# Nanobody mutations against TsaE

The target is the tRNA threonylcarbamoyladenosine biosynthesis protein TsaE from Tissierellia bacterium.

Target sequence: MEYRSRSLEDTKQLAQAMAKKRPPIILLEGDLGAGKTTFTRFFAESLGITEPVTSPTFSIVKHYPEPVSFVHMDLYRIEDEEELYHIGFDDYLDADHVLIEWPEVAGDLLPENALRLSIRFDGDERVFEWEEADDPGL

Starting nanobody, numbered sequentially: QVQLQESGGGLVQPGGSLRLSCAASGSLSDNTAVGWYRQVPGKERELVATILGRRYTRFADSARGRFTISRGNAKNTVYLQMNNLKPEDTAVYYCWSVDVDDDEVQTWGQGTQVTVSS

A model of the two together, with the target as the first chain:
Amino acid sequence: MEYRSRSLEDTKQLAQAMAKKRPPIILLEGDLGAGKTTFTRFFAESLGITEPVTSPTFSIVKHYPEPVSFVHMDLYRIEDEEELYHIGFDDYLDADHVLIEWPEVAGDLLPENALRLSIRFDGDERVFEWEEADDPGL
Amino acid sequence: QVQLQESGGGLVQPGGSLRLSCAASGSLSDNTAVGWYRQVPGKERELVATILGRRYTRFADSARGRFTISRGNAKNTVYLQMNNLKPEDTAVYYCWSVDVDDDEVQTWGQGTQVTVSS
């Protein structure tokens, strides 16, 4: 499935549609600047999170406890699965919703029920891709 | 808003080397990733290399082992050292930056031509 975003409002609409599915885990793939953190901010807003959401590129994990337990991870700086074990990665997966940027290093540690979303540049636009089973509808 | 200016492009023979420079109009914070994209006419822009802070670097497979990326001491200049250049490296090279806290805050340079030809 493919979604073309030409504006922040288009990205917000997708984030809202995905949030309505109440996914326990979202995996965001894409290069730096593709729109992962922007999507994450709109997704968290749709869950009712009012605290400013920024990428935890350096802190690796941020937890937002209200109104739902939301965990935002950024694995950009993680080199292997051993580092994930050290930070207690599995324990964070118990939150109501977990969103992971740069998930590739986690490999087989990722749950099979995760929603995979990839984002790429296309000129000034962004293209979001996901599997048909995860289609949020209109 | 930071502005980016590339320099150092040109014509080089296969196997040669070239150093691209990207000068920012202001100081680049440790939260700013800077990198290089390249574009062959008729194709999408392709990531070449990025640097976050002073040491977190990433490279496209086509560049790994041949290119290096670094920040200058003044924190407002980023360099791409390209070694063992091949004809398929011919492209317009764009400097680019993004705030890792807010990835809608991005800047592109004007581009510099690199031509690898015998």
């Amino acid at each position: 499935m493919e979604y073309r975003s030409r504006s922040l409002e288009d990205t917000k609409q997708l984030a809202q549609a995905m949030a309505k599915k109440r996914p326990p885990i979202i995996l965001l793939e894409g290069d730096l600047g593709a729109g992962k953190t922007t999507f994450t901010r709109f997704f968290a807003e749709s869950l009712g999170i009012t605290e400013p959401v920024t990428s935890p590129t350096f802190s690796i994990v941020k937890h937002y406890p209200e109104p739902v337990s939301f965990v935002h991870m950024d694995l950009y700086r993680i080199e292997d699965e051993e580092e994930l074990y050290h930070i207690g990665f599995d324990d964070y997966l118990d939150a109501d919703h977990v969103l992971i940027e740069w998930p590739e290093v986690a490999g087989d540690l990722l749950p099979e029920n995760a929603l995979r979303l990839s984002i790429r540049f296309d000129g000034d636009e962004r293209v979001f891709e996901w599997e048909e089973a995860d289609d949020p509808g209109l | 808003q930071v502005q980016l200016q590339e320099s150092g492009g040109g014509l080089v023979q296969p196997g040669g080397s070239l150093r691209l420079s990207c000068a920012a109009s202001g100081s680049l914070s440790d939260n700013t990733a800077v990198g290089w994209y390249r574009q062959v006419p008729g194709k999408e822009r392709e990531l070449v290399a990025t640097i976050l802070g002073r040491r977190y670097t990433r490279f496209a497979d086509s560049a790994r082992g041949r290119f290096t990326i670094s920040r200058g001491n003044a924190k407002n200049t980023v360099y791409l050292q390209m070694n063992n250049l091949k004809p398929e490296d011919t492209a317009v090279y764009y400097c680019w930056s993004v705030d890792v806290d807010d990835d809608e805050v991005q800047t592109w340079g004007q581009g510099t031509q690199v031509t690898v030809s015998s």

All structures and binding effects described here are predicted by computation rather than measured.

## N31K

Q: Binder N31, in CDR1, only grazes target F58. What does lysine do here?

A: Computed binding is essentially unchanged, so N31 stays. K31 rests against target F58, probably through its longer hydrocarbon stem, but this contact seems to add little.

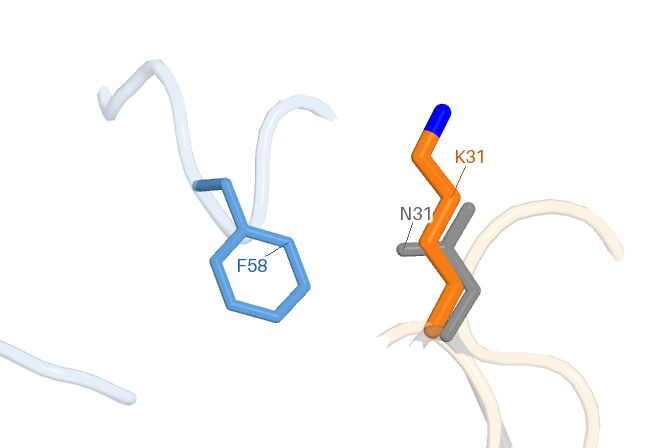
N31K beside target F58, with the old side chain gray, the new one orange and target residues blue. The close-ups each come from a single predicted structure, whose polar contacts are dashed; the description keeps to bonds found in a majority of the models.

## D102N

Q: Binder D102, in CDR3, forms a salt bridge with target R41. What follows when it becomes a neutral amide?

A: The variant ranks higher and becomes the best design so far. N102 merely brushes target T38 and R41, while binder V100 gains a backbone hydrogen bond to target T37 and binder V98 meets target L32. The loop may resettle in a way that outweighs the lost salt bridge.

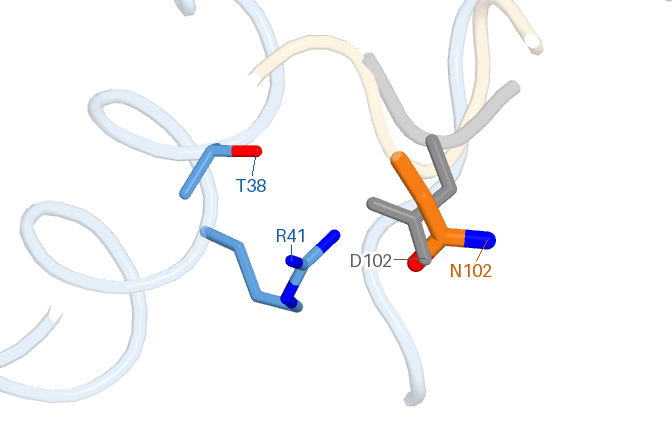
D102N with target T38 and R41.

## R58D

Q: Binder R58, in CDR2, lies against target Y76 and W102 and hydrogen-bonds to the Y76 backbone. How does reversing its charge fare?

A: The predicted effect is negative. D58 hardly reaches target Y76, probably because aspartate is too short and cannot donate arginine's hydrogen bond.

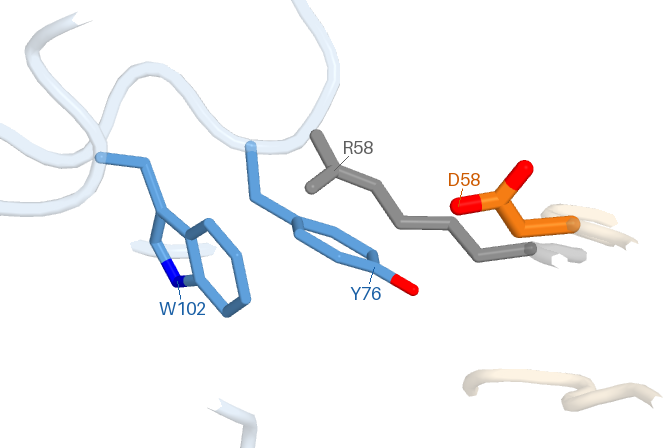
R58D with target Y76 and W102.

## A33F

Q: Binder A33, in CDR1, makes only glancing contact with target L32. What does an aromatic ring change?

A: Computed binding goes up, and A33F is carried forward with D102N. F33 nestles against target L32 and Y76, likely covering a hydrophobic patch that alanine leaves open.

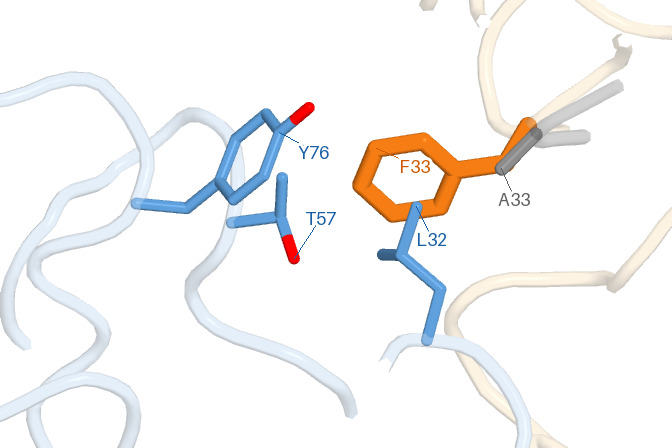
A33F among target L32, T57 and Y76.

## D101E

Q: Binder D101, in CDR3, touches target T54, hydrogen-bonds to the target S55 backbone, and bonds to target R41 through its own backbone. What does a longer acid do?

A: It ranks lower. Glutamate retains these contacts and adds a salt bridge to target R41, while binder D103 loses its packing against target K36. The contacts do not clearly explain the predicted loss.

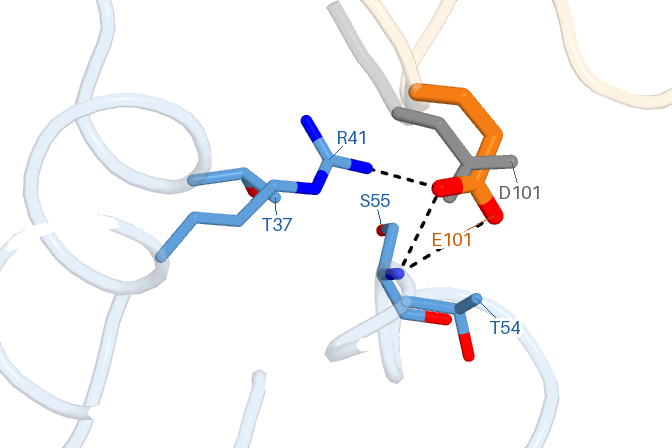
D101E near target R41, T54 and S55.

## E104F

Q: Binder E104, in CDR3, sits against target L8 and T38, hydrogen-bonding to T38 and, through its own backbone, to target R126. How does phenylalanine compare?

A: The predicted loss is large. The variant cannot be placed reliably on the target, so its contacts offer no explanation.

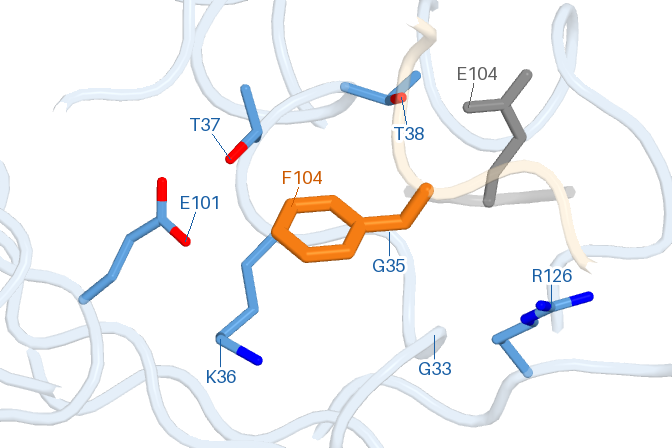
E104F laid onto the earlier design's pose, near target G35, T38 and R126.

## D30G/T50W

Q: Binder D30, in CDR1, skims target F58, and binder T50, in CDR2, contacts target L32. What happens with glycine and tryptophan, respectively?

A: The pair is computed to be strongly unfavorable, and no dependable binding arrangement emerges. Tryptophan may crowd the interface or glycine may loosen CDR1, but their effects cannot be separated.

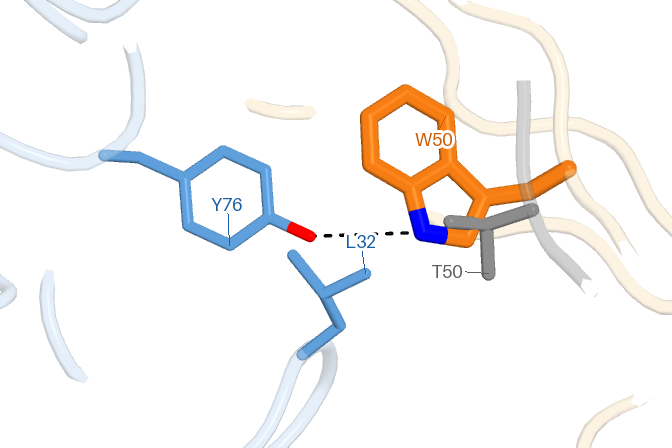
T50W with target L32 and Y76.

## Y56Q

Q: Binder Y56, in CDR2, leans on target F58 and R77 and hydrogen-bonds to R77. What is the effect of glutamine?

A: The variant ranks about level, and Y56 stays. Q56 scarcely touches target R77, suggesting that the tyrosine's contacts are dispensable.

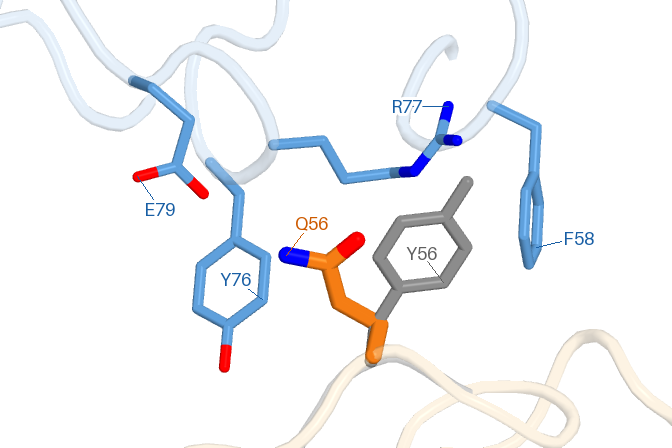
Y56Q near target F58, Y76, R77 and E79.

## T50R

Q: Binder T50 rests on target L32. How does a long, positive side chain fare here?

A: Computed binding goes down sharply. R50 still touches target L32 and adds a salt bridge to target D31 and a hydrogen bond to target Y76, but binder R58 loses its hold on Y76. The new arginine may displace a more valuable neighbor.

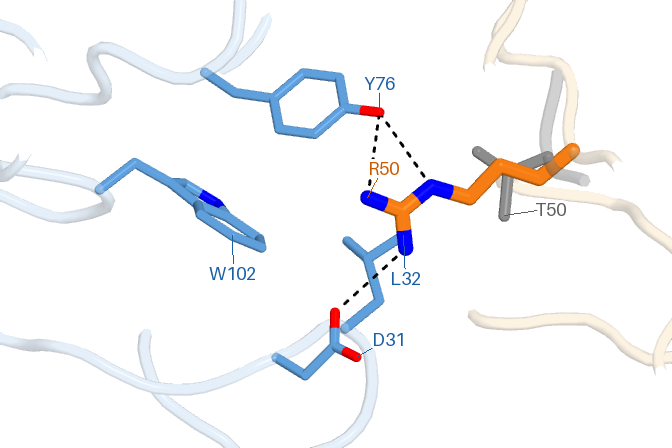
T50R among target D31, L32, Y76 and W102.

## L52I/V98L

Q: Binder L52, in CDR2, contacts target F58 and Y76, while binder V98, in CDR3, covers target G33. What do two conservative mutations bring?

A: They bring a large predicted loss. I52 trades target Y76 for T57, and L98 additionally reaches target L32. Backbone hydrogen bonds from binder D101 and D103 to target R41 and G35 disappear, so CDR3 may be shifted, though neither mutation can be singled out.

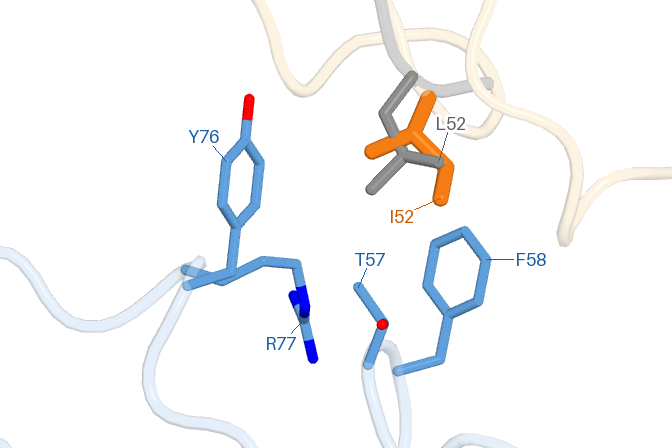
L52I near target T57, F58, Y76 and R77.

## Q106A

Q: Binder Q106, in CDR3, fits against target G33 and F121. What if it is trimmed to alanine?

A: The variant ranks far lower. A106 has no lasting target contact, so glutamine's reach appears important.

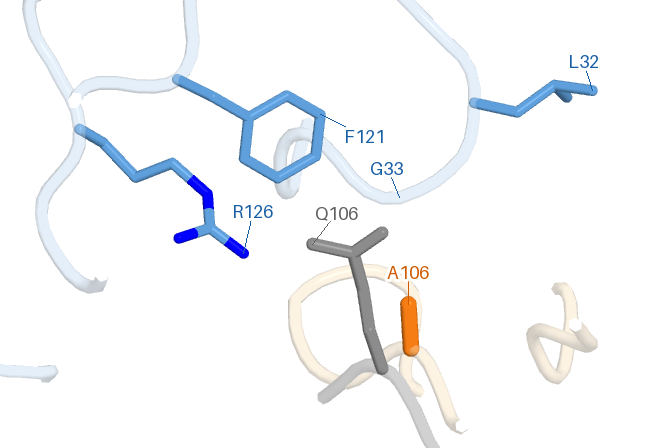
Q106A near target G33 and F121.

## E104I

Q: Binder E104 contacts target L8, T38 and R126. What does a branched hydrophobic residue do in its place?

A: The predicted effect is neutral, and the mutation is not kept. I104 loses the hydrogen bond to target T38, retains the backbone bond to target R126, and packs against target L8, G35, T38 and R126. The negative charge seems unnecessary, with packing perhaps compensating.

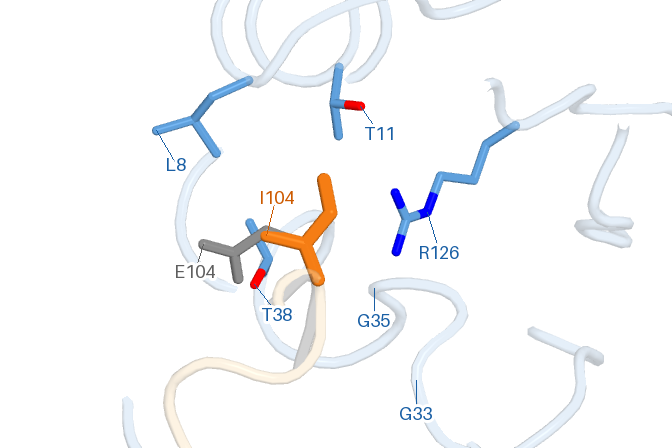
E104I among target L8, G35, T38 and R126.

## Y56E/E104Y

Q: Binder Y56 touches target F58 and R77, and binder E104 touches target L8, T38 and R126. What happens when they swap residue types?

A: The swap is computed to be favorable and joins A33F/D102N in the best design so far. E56 forms a salt bridge with target R77. Y104 lies against target S7, L8, T38 and R126 and hydrogen-bonds to the S7 and L8 backbone. Its hydroxyl may anchor the ring as phenylalanine cannot, but either mutation could supply the predicted gain.

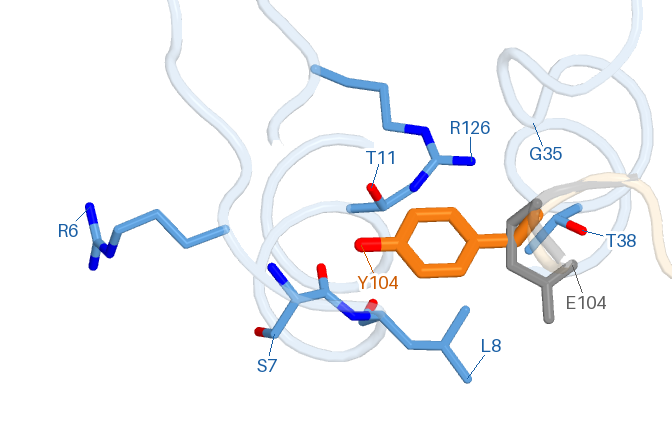
E104Y among target S7, L8, T38 and R126.

## F33Y/Y104I

Q: Binder F33 covers target L32 and Y76, and binder Y104 bonds to the backbone of target S7 and L8. How do tyrosine at 33 and isoleucine at 104 compare?

A: Computed binding goes down. Y33 keeps the same partners, whereas I104 lacks the bonds to target S7 and L8. Losing them is a plausible cause, although the added hydroxyl at 33 could also matter.

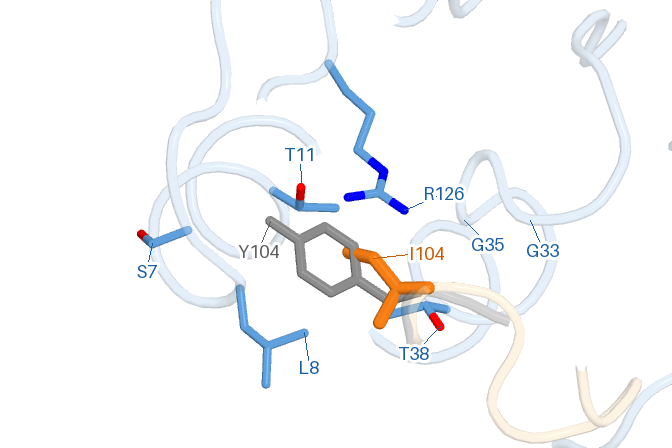
Y104I near target S7, L8, G35 and T38.

## R58L

Q: Binder R58 presses against target Y76 and bonds to its backbone. What does leucine do here?

A: The predicted effect is strongly negative. L58 makes no persistent target contact, and binder R55 moves close to target R77, a like charge, while pairing with target E79. Together with R58D, this suggests that arginine's length and hydrogen bonding matter.

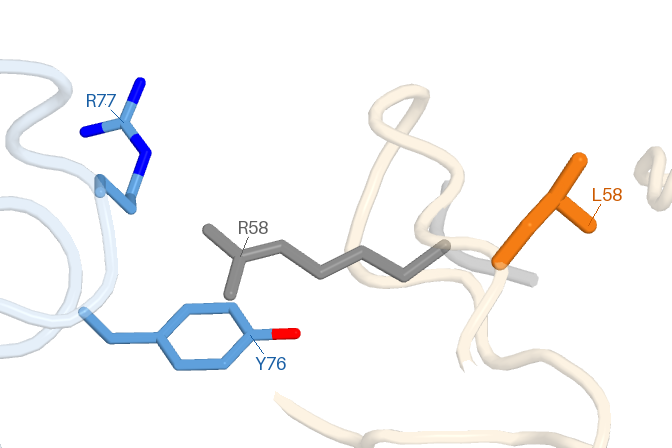
R58L with target Y76 and R77.

## D103E

Q: Binder D103, in CDR3, hydrogen-bonds along the target backbone from G35 to T38 and to the T38 side chain. What does an extra methylene change?

A: The variant ranks much lower. E103 binds the same stretch, but binder Y104 loses its hydrogen bonds to target S7, L8 and R126, gaining one to target T11. The target's backbone amides likely hold the acid in place, so the extra length pushes the binder loop aside.

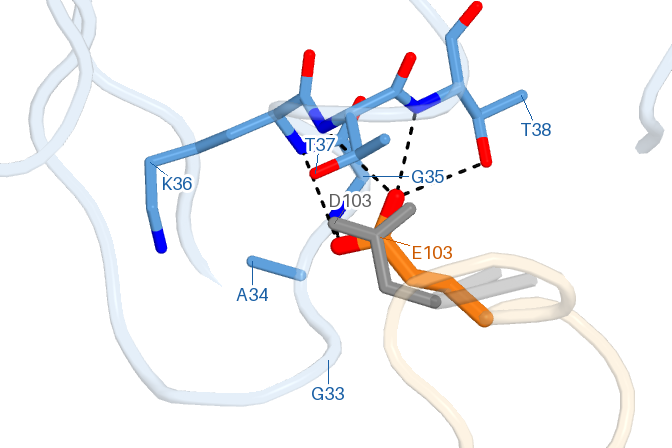
D103E beside target G33 through T38.

## N31S

Q: Binder N31 lightly touches target F58. How does the smaller serine fare?

A: Computed binding holds steady, and N31 remains. S31 also just grazes target F58, and, as with lysine, the position appears tolerant.

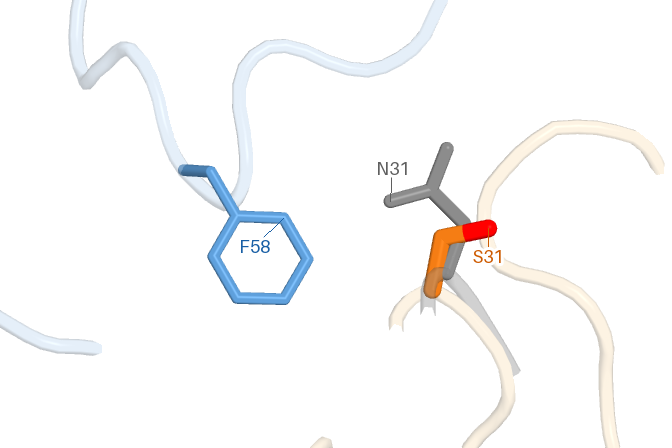
N31S beside target F58.

## A33F/Y56E/D102N/E104Y

The best design overall carries these four mutations and ranks far higher than the starting nanobody, with a confidently predicted interface.

Final sequence: QVQLQESGGGLVQPGGSLRLSCAASGSLSDNTFVGWYRQVPGKERELVATILGRRETRFADSARGRFTISRGNAKNTVYLQMNNLKPEDTAVYYCWSVDVDNDYVQTWGQGTQVTVSS

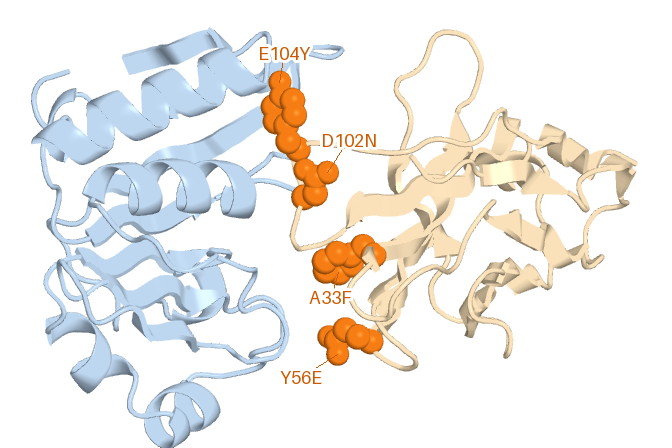
The final complex, with the target pale blue, the binder pale orange and the side chains that differ from the start as orange spheres.

## What TsaE wants from a binder

The predictions favor a CDR3 with a short acid, D103, against target G35 to T38, and with Q106 reaching target G33 and F121. They prefer aspartate to glutamate at binder position 101 and asparagine to aspartate at 102. Outside CDR3, they favor aromatic F33 over target L32 and Y76, and R58 bonded to the Y76 backbone. Binder E56, facing target R77, and binder Y104, bonded to target S7 and L8, are favored as a pair.

The predictions argue against lengthening the binder's acids at 101 and 103, shortening R58 or Q106, placing arginine at 50 or phenylalanine at 104, and the pairs D30G/T50W, L52I/V98L and F33Y/Y104I. An added salt bridge does not ensure a predicted gain, and preserving the existing backbone hydrogen bonds often appears to matter more.